Designing a minibinder against an Agrococcus condensation domain-containing protein

The target is a condensation domain-containing protein from Agrococcus: MRLELPLPGDWYALPVGEPDARTRIRRFAEEVHGTADARAVDRIRLRRRLHLALAHAERGRAQQLHLGRALDGGAPLPASIAVYPGIAVSIAADASPRAVMDALVPLVLRAAHEPHGGSAVAGPDDRVLETPRSLVLRRPTIERVDDADLGVLPTLRVDYWVTVPGERHAMLVHAVAPETPFAALLRDLFDEIVVGARFASDSPLAAELRA

The starting binder is: GISKESIKKIIKQFFPPMSEEELEEILKALDDDDDDDEDKWKKAKELAELMMDYVDKIEDPETKKALRKEMIEIALALLEKYYKNKGLDYFFFI

In silico complex, binder last:
């Protein structure tokens, strides 16, 4: 099952798990900074950041990694969205999205990446969102991140656990942006992307044509 | 990129009580690396809260959605000035 995200504006799909990643990363850095010798340090820095992002996504077994470039109006979008396989839940009956979510929540709280004995309690900004076909557990946090280029930065991180229709399974969408005075607007942007996501499956007609 | 004039036009369209001088002060505060960053973010937060309060009063769902999209554009354009002063032409968070 693949999640199709309605990404607004321009995004770069980093080639997770693909053998041509080094070539595509080099081409992207040239697209952003050009090929002039005066920009060589900028290209090297960007390639290093992209390889770090790819390595991080691959350690988590990400299926997709999207890096923001700009919105339709041209504003730069310093954000990323990664899609992970997520987790399966053990429930005895055919599961509605609500039943899957109820089983999912305690697993997510226990699996939180807290340094020492993290809390199993939902945060004050955690919420369950409804979509036409699923339920989404949204868990926003603010983390201080030591960035090689930007220094120590407060960072908005939003986890979206998305139940998969007809399955005892939830996928994880991980969205990251700078923590700013406009963080609520950035979270609203991420909410809209995730709530508008579609679940891709093989077309019955396409499957027949391949046979 | 989004120009300073485009940002002013959008804000004036949605926040007509805000004077040209108030807008220039906020934009200038966001550009200045030597100023107190806490003051800059406090002013940007006050602007964001005013913008969100205005949008929350919009009854038509399609108008509300369109205005939120424009406000995200404004917010990101203001953020660009902050990171450009740190020497970053393109970046992302991971």
């Amino acid at each position: 099952m693949r999640l199709e995200l309605p990404l607004p504006g321009d995004w770069y799909a980093l080639p997770v798990g693909e053998p041509d990643a080094r070539t595509r990363i080099r081409r992207f850095a040239e697209e952003v900074h050009g090929t002039a010798d005066a920009r060589a340090v900028d290209r090297i820095r960007l390639r290093r950041r992209l390889h770090l992002a790819l390595a991080h996504a691959e350690r988590g077994r990400a299926q997709q990694l999207h890096l923001g470039r700009a919105l339709d109006g041209g504003a730069p979008l310093p954000a990323s969205i990664a899609v992970y396989p997520g987790i399966a839940v053990s429930i005895a009956a055919d599961a509605s999205p609500r039943a899957v979510m109820d089983a999912l929540v305690p697993l997510v709280l226990r699996a939180a990446h807290e340094p020492h004995g993290g809390s199993a309690v939902a945060g004050p900004d955690d919420r369950v969102l409804e979509t036409p076909r699923s339920l989404v557990l949204r868990r926003p946090t603010i983390e201080r991140v030591d960035d090689a280029d930007l220094g120590v930065l407060p960072t908005l991180r939003v986890d979206y656990w998305v139940t998969v229709p007809g399955e005892r399974h939830a996928m994880l969408v991980h969205a990251v942006a700078p923590e700013t005075p406009f963080a609520a607007l950035l979270r609203d942007l991420f909410d809209e992307i995730v709530v508008g996501a579609r679940f891709a499956s093989d077309s019955p007609l396409a499957a027949e044509l391949r046979a | 990129g989004i120009s300073k004039e485009s940002i002013k036009k959008i804000i004036k369209q949605f926040f007509p009580p805000m004077s040209e001088e108030e807008l220039e002060e906020i934009l200038k505060a966001l550009d200045d690396d030597d100023d107190d960053d806490e003051d800059k973010w406090k002013k940007a937060k006050e602007l964001a809260e005013l913008m969100m309060d205005y949008v929350d009063k919009i009854e038509d769902p399609e108008t509300k959605k369109a205005l939120r999209k424009e406000m995200i554009e404004i917010a990101l354009a203001l953020l660009e000035k902050y990171y450009k002063n740190k020497g970053l032409d393109y970046f992302f968070f991971i």

All structures here are predicted, and each verdict on binding comes from scoring a modelled interface rather than from measurement.

Q: Binder residue A44, in helix 3, rests against target P181. What does the substitution A44L do?

A: Predicted binding is stronger, and A44L enters the running best. The leucine packs on target F182, probably because its longer nonpolar side chain reaches a ring that alanine cannot.

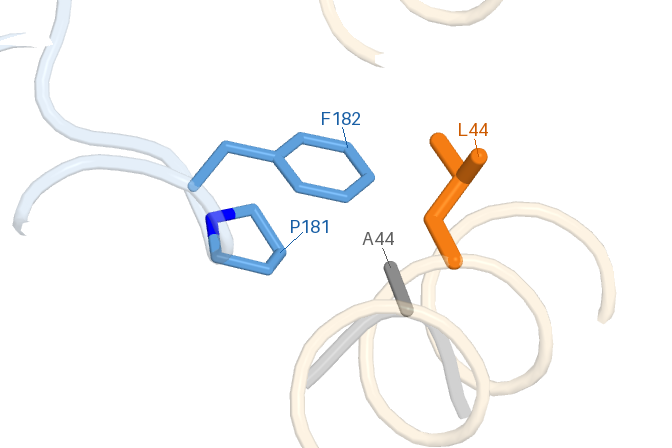
A44L beside target P181 and F182, with the old side chain gray, the new one orange and target residues blue. Dashes in these pictures mark polar contacts in a single prediction; only those that persist from model to model count as bonds in the text.

Q: Binder K9, in helix 1, has no lasting contact with the target. What happens when K9E reverses its charge?

A: The score is essentially level, so the running best stands. The glutamate finds no partner either, which likely explains why the charge matters little.

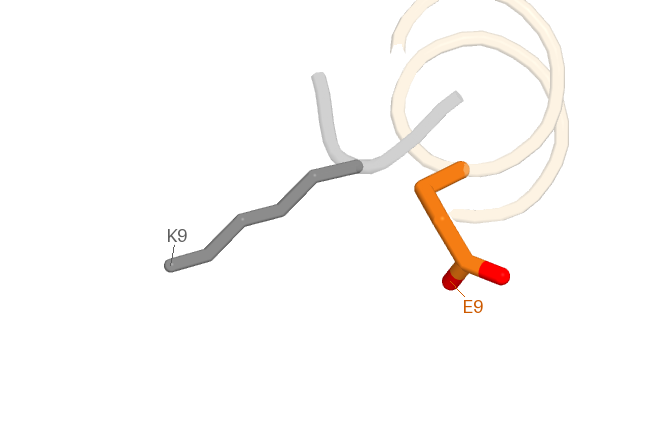
K9E, with no target residue near enough to draw.

Q: In the binder, M52 of helix 3 touches target A184, while K69 of helix 4 has no regular partner. How does M52R/K69N fare?

A: Predicted binding is about unchanged, and neither substitution is kept. R52 adds packing on target L185 and a salt bridge to D188, but also sits near the target's positive R187, so attraction and repulsion may cancel. N69 only grazes target L189 and E192.

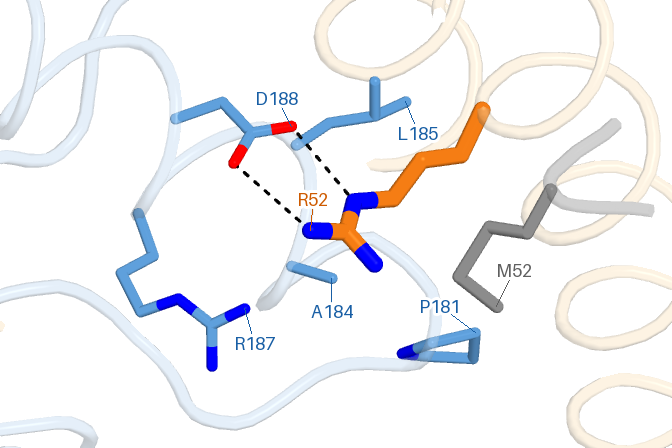
M52R with target P181, A184, L185, R187 and D188.

Q: Neither Y82 in helix 4 nor Y90 in the binder's tail loop holds a steady contact in the running best. What comes of Y82W/Y90D?

A: This design is far superior by the score, and both substitutions carry forward. D90 forms a salt bridge with target R45, W82 brushes target T180, and the binder shifts position. An acid plausibly suits this arginine-rich stretch of the target, though the round cannot separate the two substitutions.

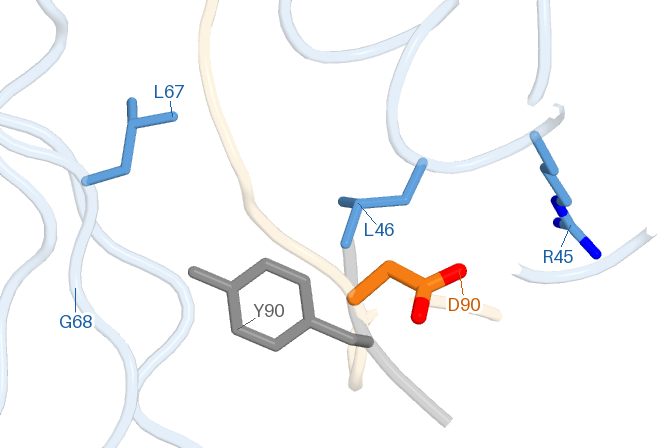
Y90D with target R45, L46, L67 and G68.

Q: In the tail, binder F91 now lies against target Y12, F28, L46, L67 and R69, and its backbone hydrogen-bonds to target R49. What is the effect of F91M?

A: It is expected neither to help nor to hurt, and F91 stays. Methionine keeps the backbone bond and packs on target R45, D149 and L150 instead. The tail seems able to accommodate a different hydrophobic side chain here.

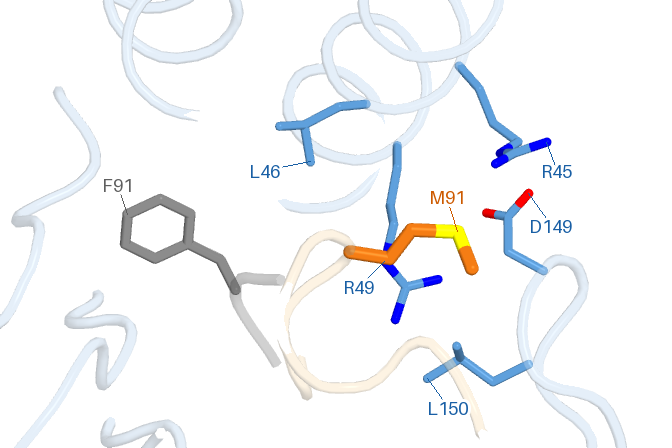
F91M with target R45, L46, R49, D149 and L150, the old binder overlaid on the new pose.

Q: On helix 4, binder K65 touches target E192 and M71 touches target L185. In the tail, L88 meets target L150, L153 and P178, while F92 covers target P78, A79, L153 and V176 to P178. What about K65Y/M71V/L88P/F92R?

A: Predicted binding is much weaker, and the set is dropped. Y65 and V71 keep their partners, but P88 retains only target L150 and R92 makes just glancing contacts. Replacing a ring on a nonpolar surface with a charge is a likely cost, although proline could also distort the tail.

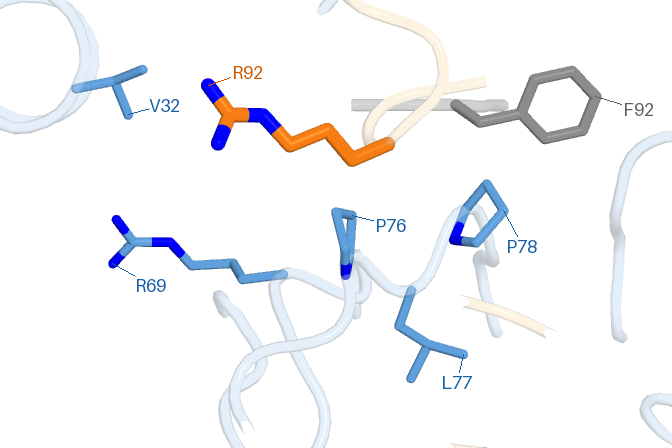
F92R with target V32, R69, P76, L77 and P78, the old binder overlaid on the new pose.

Q: Binder A48 in helix 3 touches target F182, and K69 now forms a salt bridge with target D72. F92 lies on the patch around target P78 and P178, and the terminal I94 touches target V145. Where does A48F/K69Y/F92Y/I94V land?

A: It is superior by the score, and all four join the running best. The pose moves, with F48 spanning target F182 and L185, and Y69 packing on target P8 and L71 while hydrogen-bonding to D72. Y92 settles among target L46, L50, L67, P78 and A79 and hydrogen-bonds to the backbone of G68. V94 meets target A53, H56 and L65, with backbone bonds to H56 and R157. Tyrosine's ability to pack and hydrogen-bond at once may contribute, but no single substitution can claim the gain.

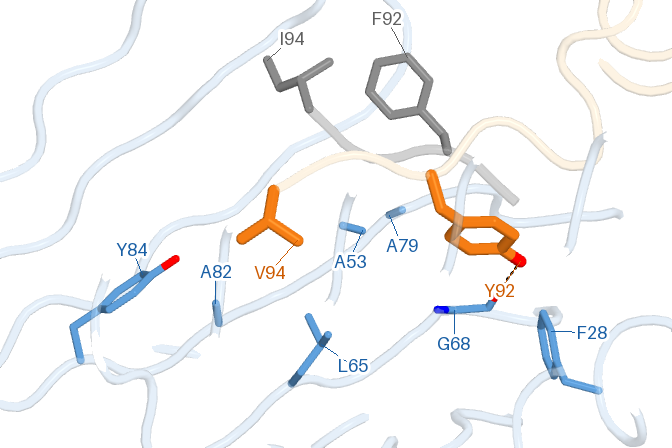
F92Y/I94V with target F28, A53, L65, G68, A79, A82 and Y84.

Q: Binder F91 now packs on target L153, T155 and P178, next to Y92 in its site around target L67 and G68. What does F91W/Y92Q do?

A: The pair is expected to hurt and is not kept. W91 merely skims target R49 and P78, and Q92 has no stable contact. Glutamine can hydrogen-bond, but it probably lacks the broad nonpolar face that seats tyrosine there.

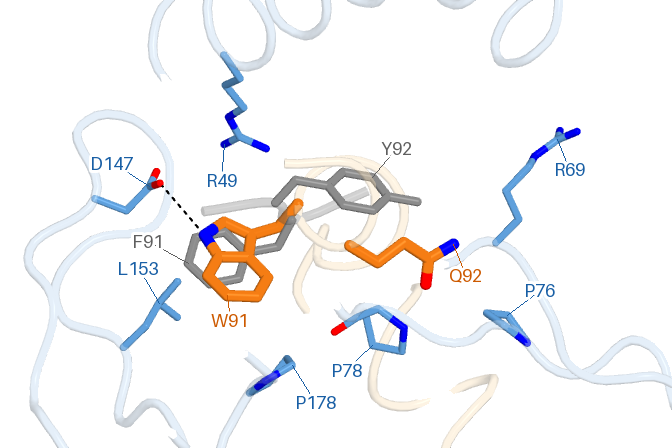
F91W/Y92Q with target R49, R69, P76, P78, D147, L153 and P178.

Q: Binder A75 in helix 4 sits against target F182, and D89 in the tail lightly touches target P76 and P78. How does A75M/D89L compare?

A: It is inferior by the score, so the running best holds. M75 reaches target L185 as well as F182, and L89 packs on target P76. Yet binder L78 loses target F182, and binder G1 loses its backbone bond to target G73. Methionine may crowd a spot that alanine fits.

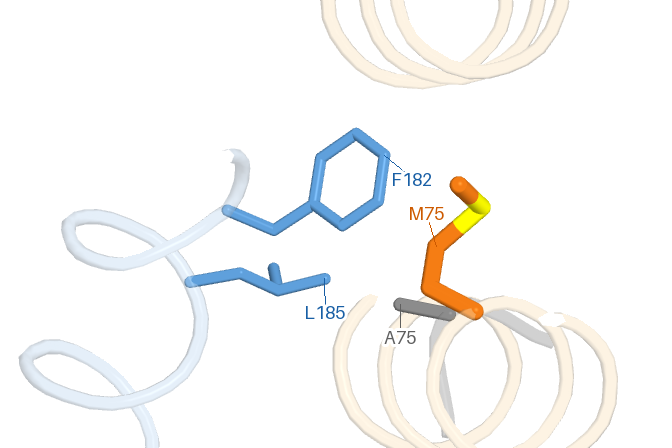
A75M with target F182 and L185.

Q: Binder G1 makes that backbone bond to target G73, and loop residue P17 has no steady partner. E73 in helix 4 packs on target L71 and hydrogen-bonds to the backbone of target D72 and G73, despite D72's like charge. With A75 on target F182, what follows from G1S/P17E/E73V/A75M?

A: Predicted binding is far weaker, and all four are discarded. S1 keeps its bond and E17 stays clear of the target. V73 still packs but cannot supply glutamate's hydrogen bonds. M75 spreads over target F182, L185 and L186, and binder L78 again loses F182. Both lost bonds and crowding are plausible causes.

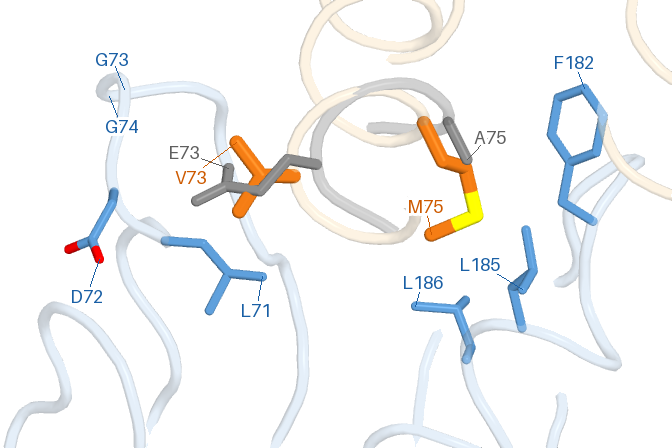
E73V/A75M with target L71, D72, G73, G74, F182, L185 and L186.

Q: On helix 4, binder L79 covers target T180 and F182, and Y83 covers target P78, P178 and T180. In the tail, F91 rests on target L153, T155 and P178, while F93 touches target V145 and bonds through its backbone to target S80. What is the result of L79E/Y83T/F91L/F93E?

A: The variant is far inferior by the score and is set aside. The prediction cannot place it reliably, so no new contacts can be read. Putting two acids at hydrophobic contacts while shrinking two other side chains probably removes too much packing.

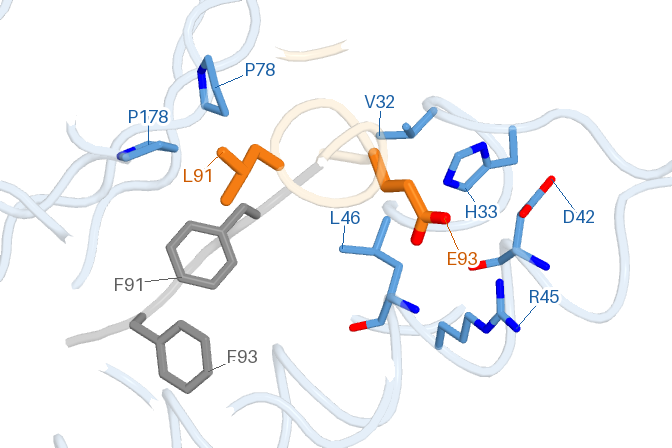
F93E/F91L with target V32, H33, D42, R45, L46, P78 and P178, the variant overlaid on the earlier design's pose.

Q: Binder L76 in helix 4 packs on target L71 and L77, while D89 grazes target P76 and P78. What happens with L76A/D89L?

A: Predicted binding stays about the same, as does the running best. A76 makes only faint contact with target L71, A75 and P76, and L89 packs on target P76. Either both are tolerated or they offset each other. This points toward A75M as the trouble in A75M/D89L, without proving it.

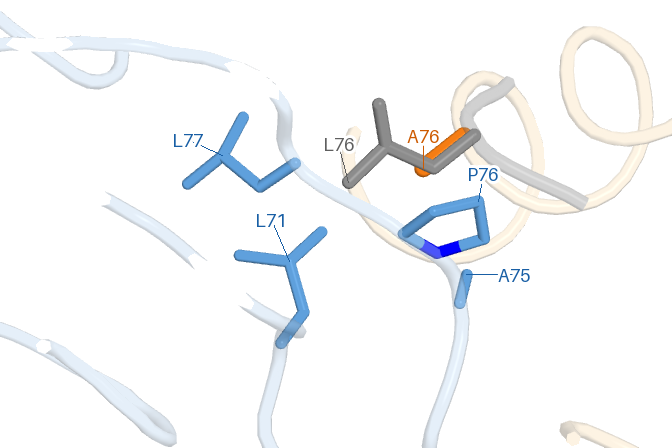
L76A with target L71, A75, P76 and L77.

Q: Binder I72, in helix 4, packs on target L185 and L189. What does its isomer do, in I72L?

A: It is expected to hurt a great deal, and isoleucine stays. L72 reaches further, adding target L71, F182 and L186, but the pose shifts. Binder W41 and L78 lose target F182, and binder G1 loses its bond to target G73. The different branching apparently reseats the helix, so wider contact at one residue need not improve the whole.

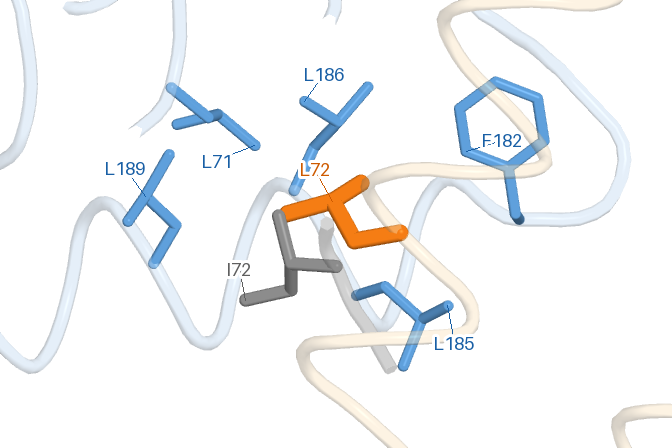
I72L with target L71, F182, L185, L186 and L189.

Q: Binder F48 lies on target F182 and L185. Along helix 4, R68 brushes target E192, L76 packs on target L71 and L77, and E80 touches target P76. How does F48Q/R68E/L76W/E80V turn out?

A: Predicted binding falls sharply, and nothing is carried forward. No trustworthy pose emerges, so contacts cannot explain the result. Losing the ring at 48, placing an acid near target E192 and adding bulk at 76 could each contribute.

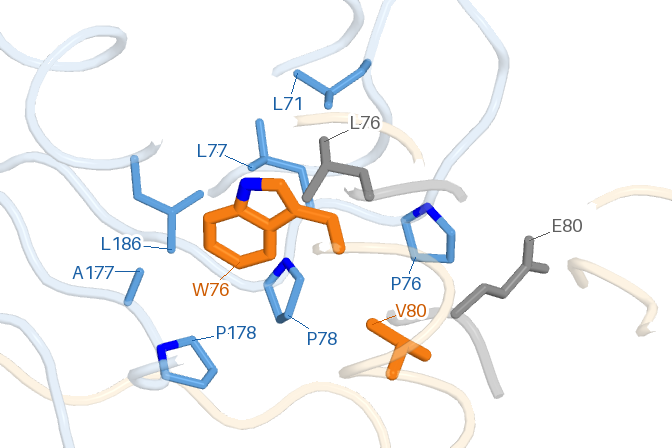
L76W/E80V with target L71, P76, L77, P78, A177, P178 and L186.

Q: Binder L78 in helix 4 has one target partner, F182. What is the effect of L78N?

A: The design is much inferior by the score, and leucine is retained. Asparagine hardly reaches target F182, while at the binder's two ends G1 loses target G73 and V94 loses target H56. A polar amide likely suits that ring poorly, and it may also unsettle the binder's own helix packing.

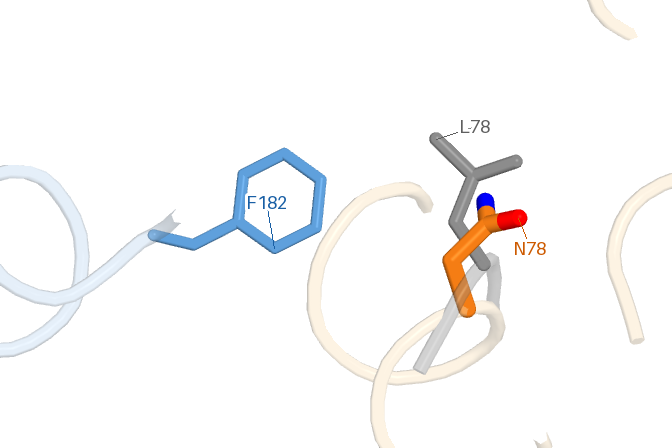
L78N with target F182.

Q: Binder G1 bonds to target G73, and Y83 packs on target P78, P178 and T180. D90 touches target L46 and now forms its salt bridge with target R49, while F91 covers target L153, T155 and P178. What comes of G1E/Y83V/D90E/F91W?

A: The score shows no real change, and the running best remains. E1 keeps the backbone bond, and V83 packs on target P76 and P78. E90 trades the salt bridge for a hydrogen bond to target H33, and W91 moves to target D147 and L150. These positions seem adaptable, which makes Y92Q the likelier cost in F91W/Y92Q.

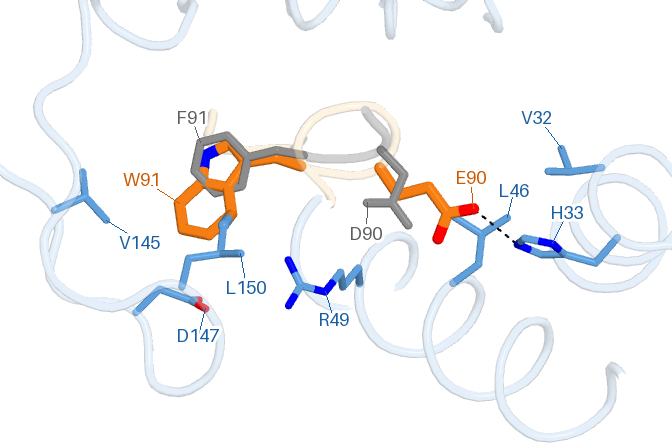
F91W/D90E with target V32, H33, L46, R49, V145, D147 and L150.

Q: Binder L79 packs on target T180 and F182, and F93 touches target V145 with a backbone bond to target S80. How does L79G/F93E do?

A: It is expected to hurt badly and is not adopted. G79 has no lasting contact, whereas E93 keeps both interactions and adds a salt bridge to target R157. Glycine removes packing and tends to destabilize helices, making it a natural suspect, though losing the ring at 93 may cost something too.

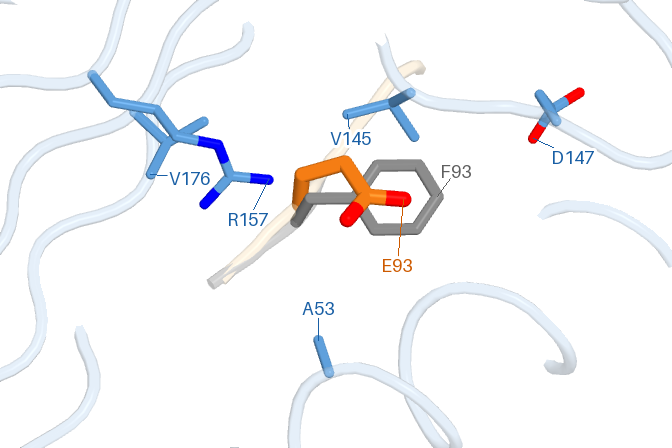
F93E with target A53, V145, D147, R157 and V176.

Q: Binder Y69 and E73 both pack on target L71 and hydrogen-bond to the target's D72 loop. L76 packs on target L71 and L77, and D89 skims target P76 and P78. What about Y69L/E73Q/L76D/D89N?

A: Predicted binding is weaker, so the running best is unchanged. L69, Q73 and N89 only graze target L189, D72 and P76 respectively, and D76 packs on target A75. Removing the like charge at 73 evidently does not make up for the loosened hold on this loop, though the blame cannot be divided.

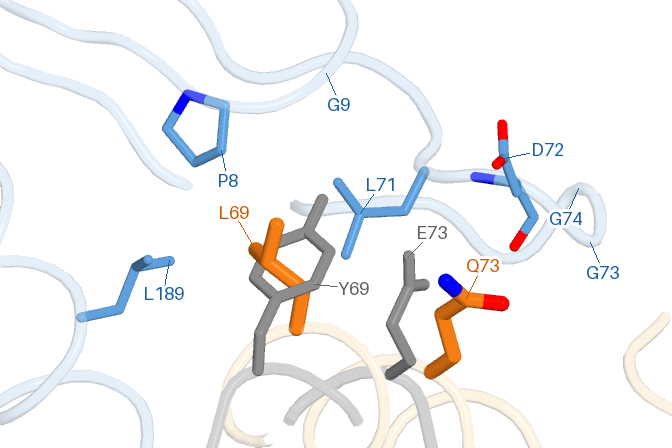
Y69L/E73Q with target P8, G9, L71, D72, G73, G74 and L189.

The overall best design comes from round 7 and carries A44L/A48F/K69Y/Y82W/Y90D/F92Y/I94V. It is far superior to the start by the score, with a confidently predicted interface: GISKESIKKIIKQFFPPMSEEELEEILKALDDDDDDDEDKWKKLKELFELMMDYVDKIEDPETKKALRYEMIEIALALLEKWYKNKGLDDFYFV

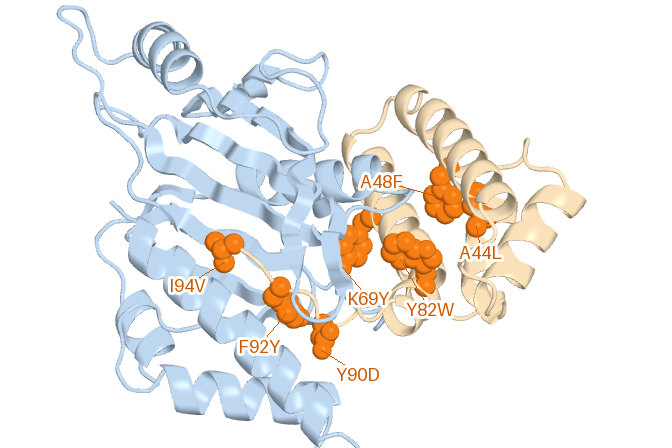
The whole final complex, with the target pale blue, the binder pale orange and side chains that differ from the start as orange spheres.

The predictions favor a well-fitted hydrophobic surface over target F182, L185 and L189, supplied by binder W41, L44, F48, I72, L78 and L79. Single substitutions give the firmest evidence: leucine over alanine at 44, isoleucine over leucine at 72, and leucine over asparagine at 78. Position 75 appears to prefer staying small.

At the target's L71 to G73 loop, they favor side chains that both pack and hydrogen-bond, as binder Y69 and E73 do. In the binder's tail, they favor an acid at 90 near target R45 and R49, an aromatic ring at 92, and the backbone bonds of F93 and V94 to target S80, H56 and R157. These preferences rest on combined substitutions and are less certain. Binder positions 9, 83, 89 and 91 show some freedom.

The modelled results argue against polar or charged replacements at binder 78, 79 and 92, glycine at 79, and extra bulk at 75. They also warn against gaining a contact or salt bridge at the cost of the surrounding fit.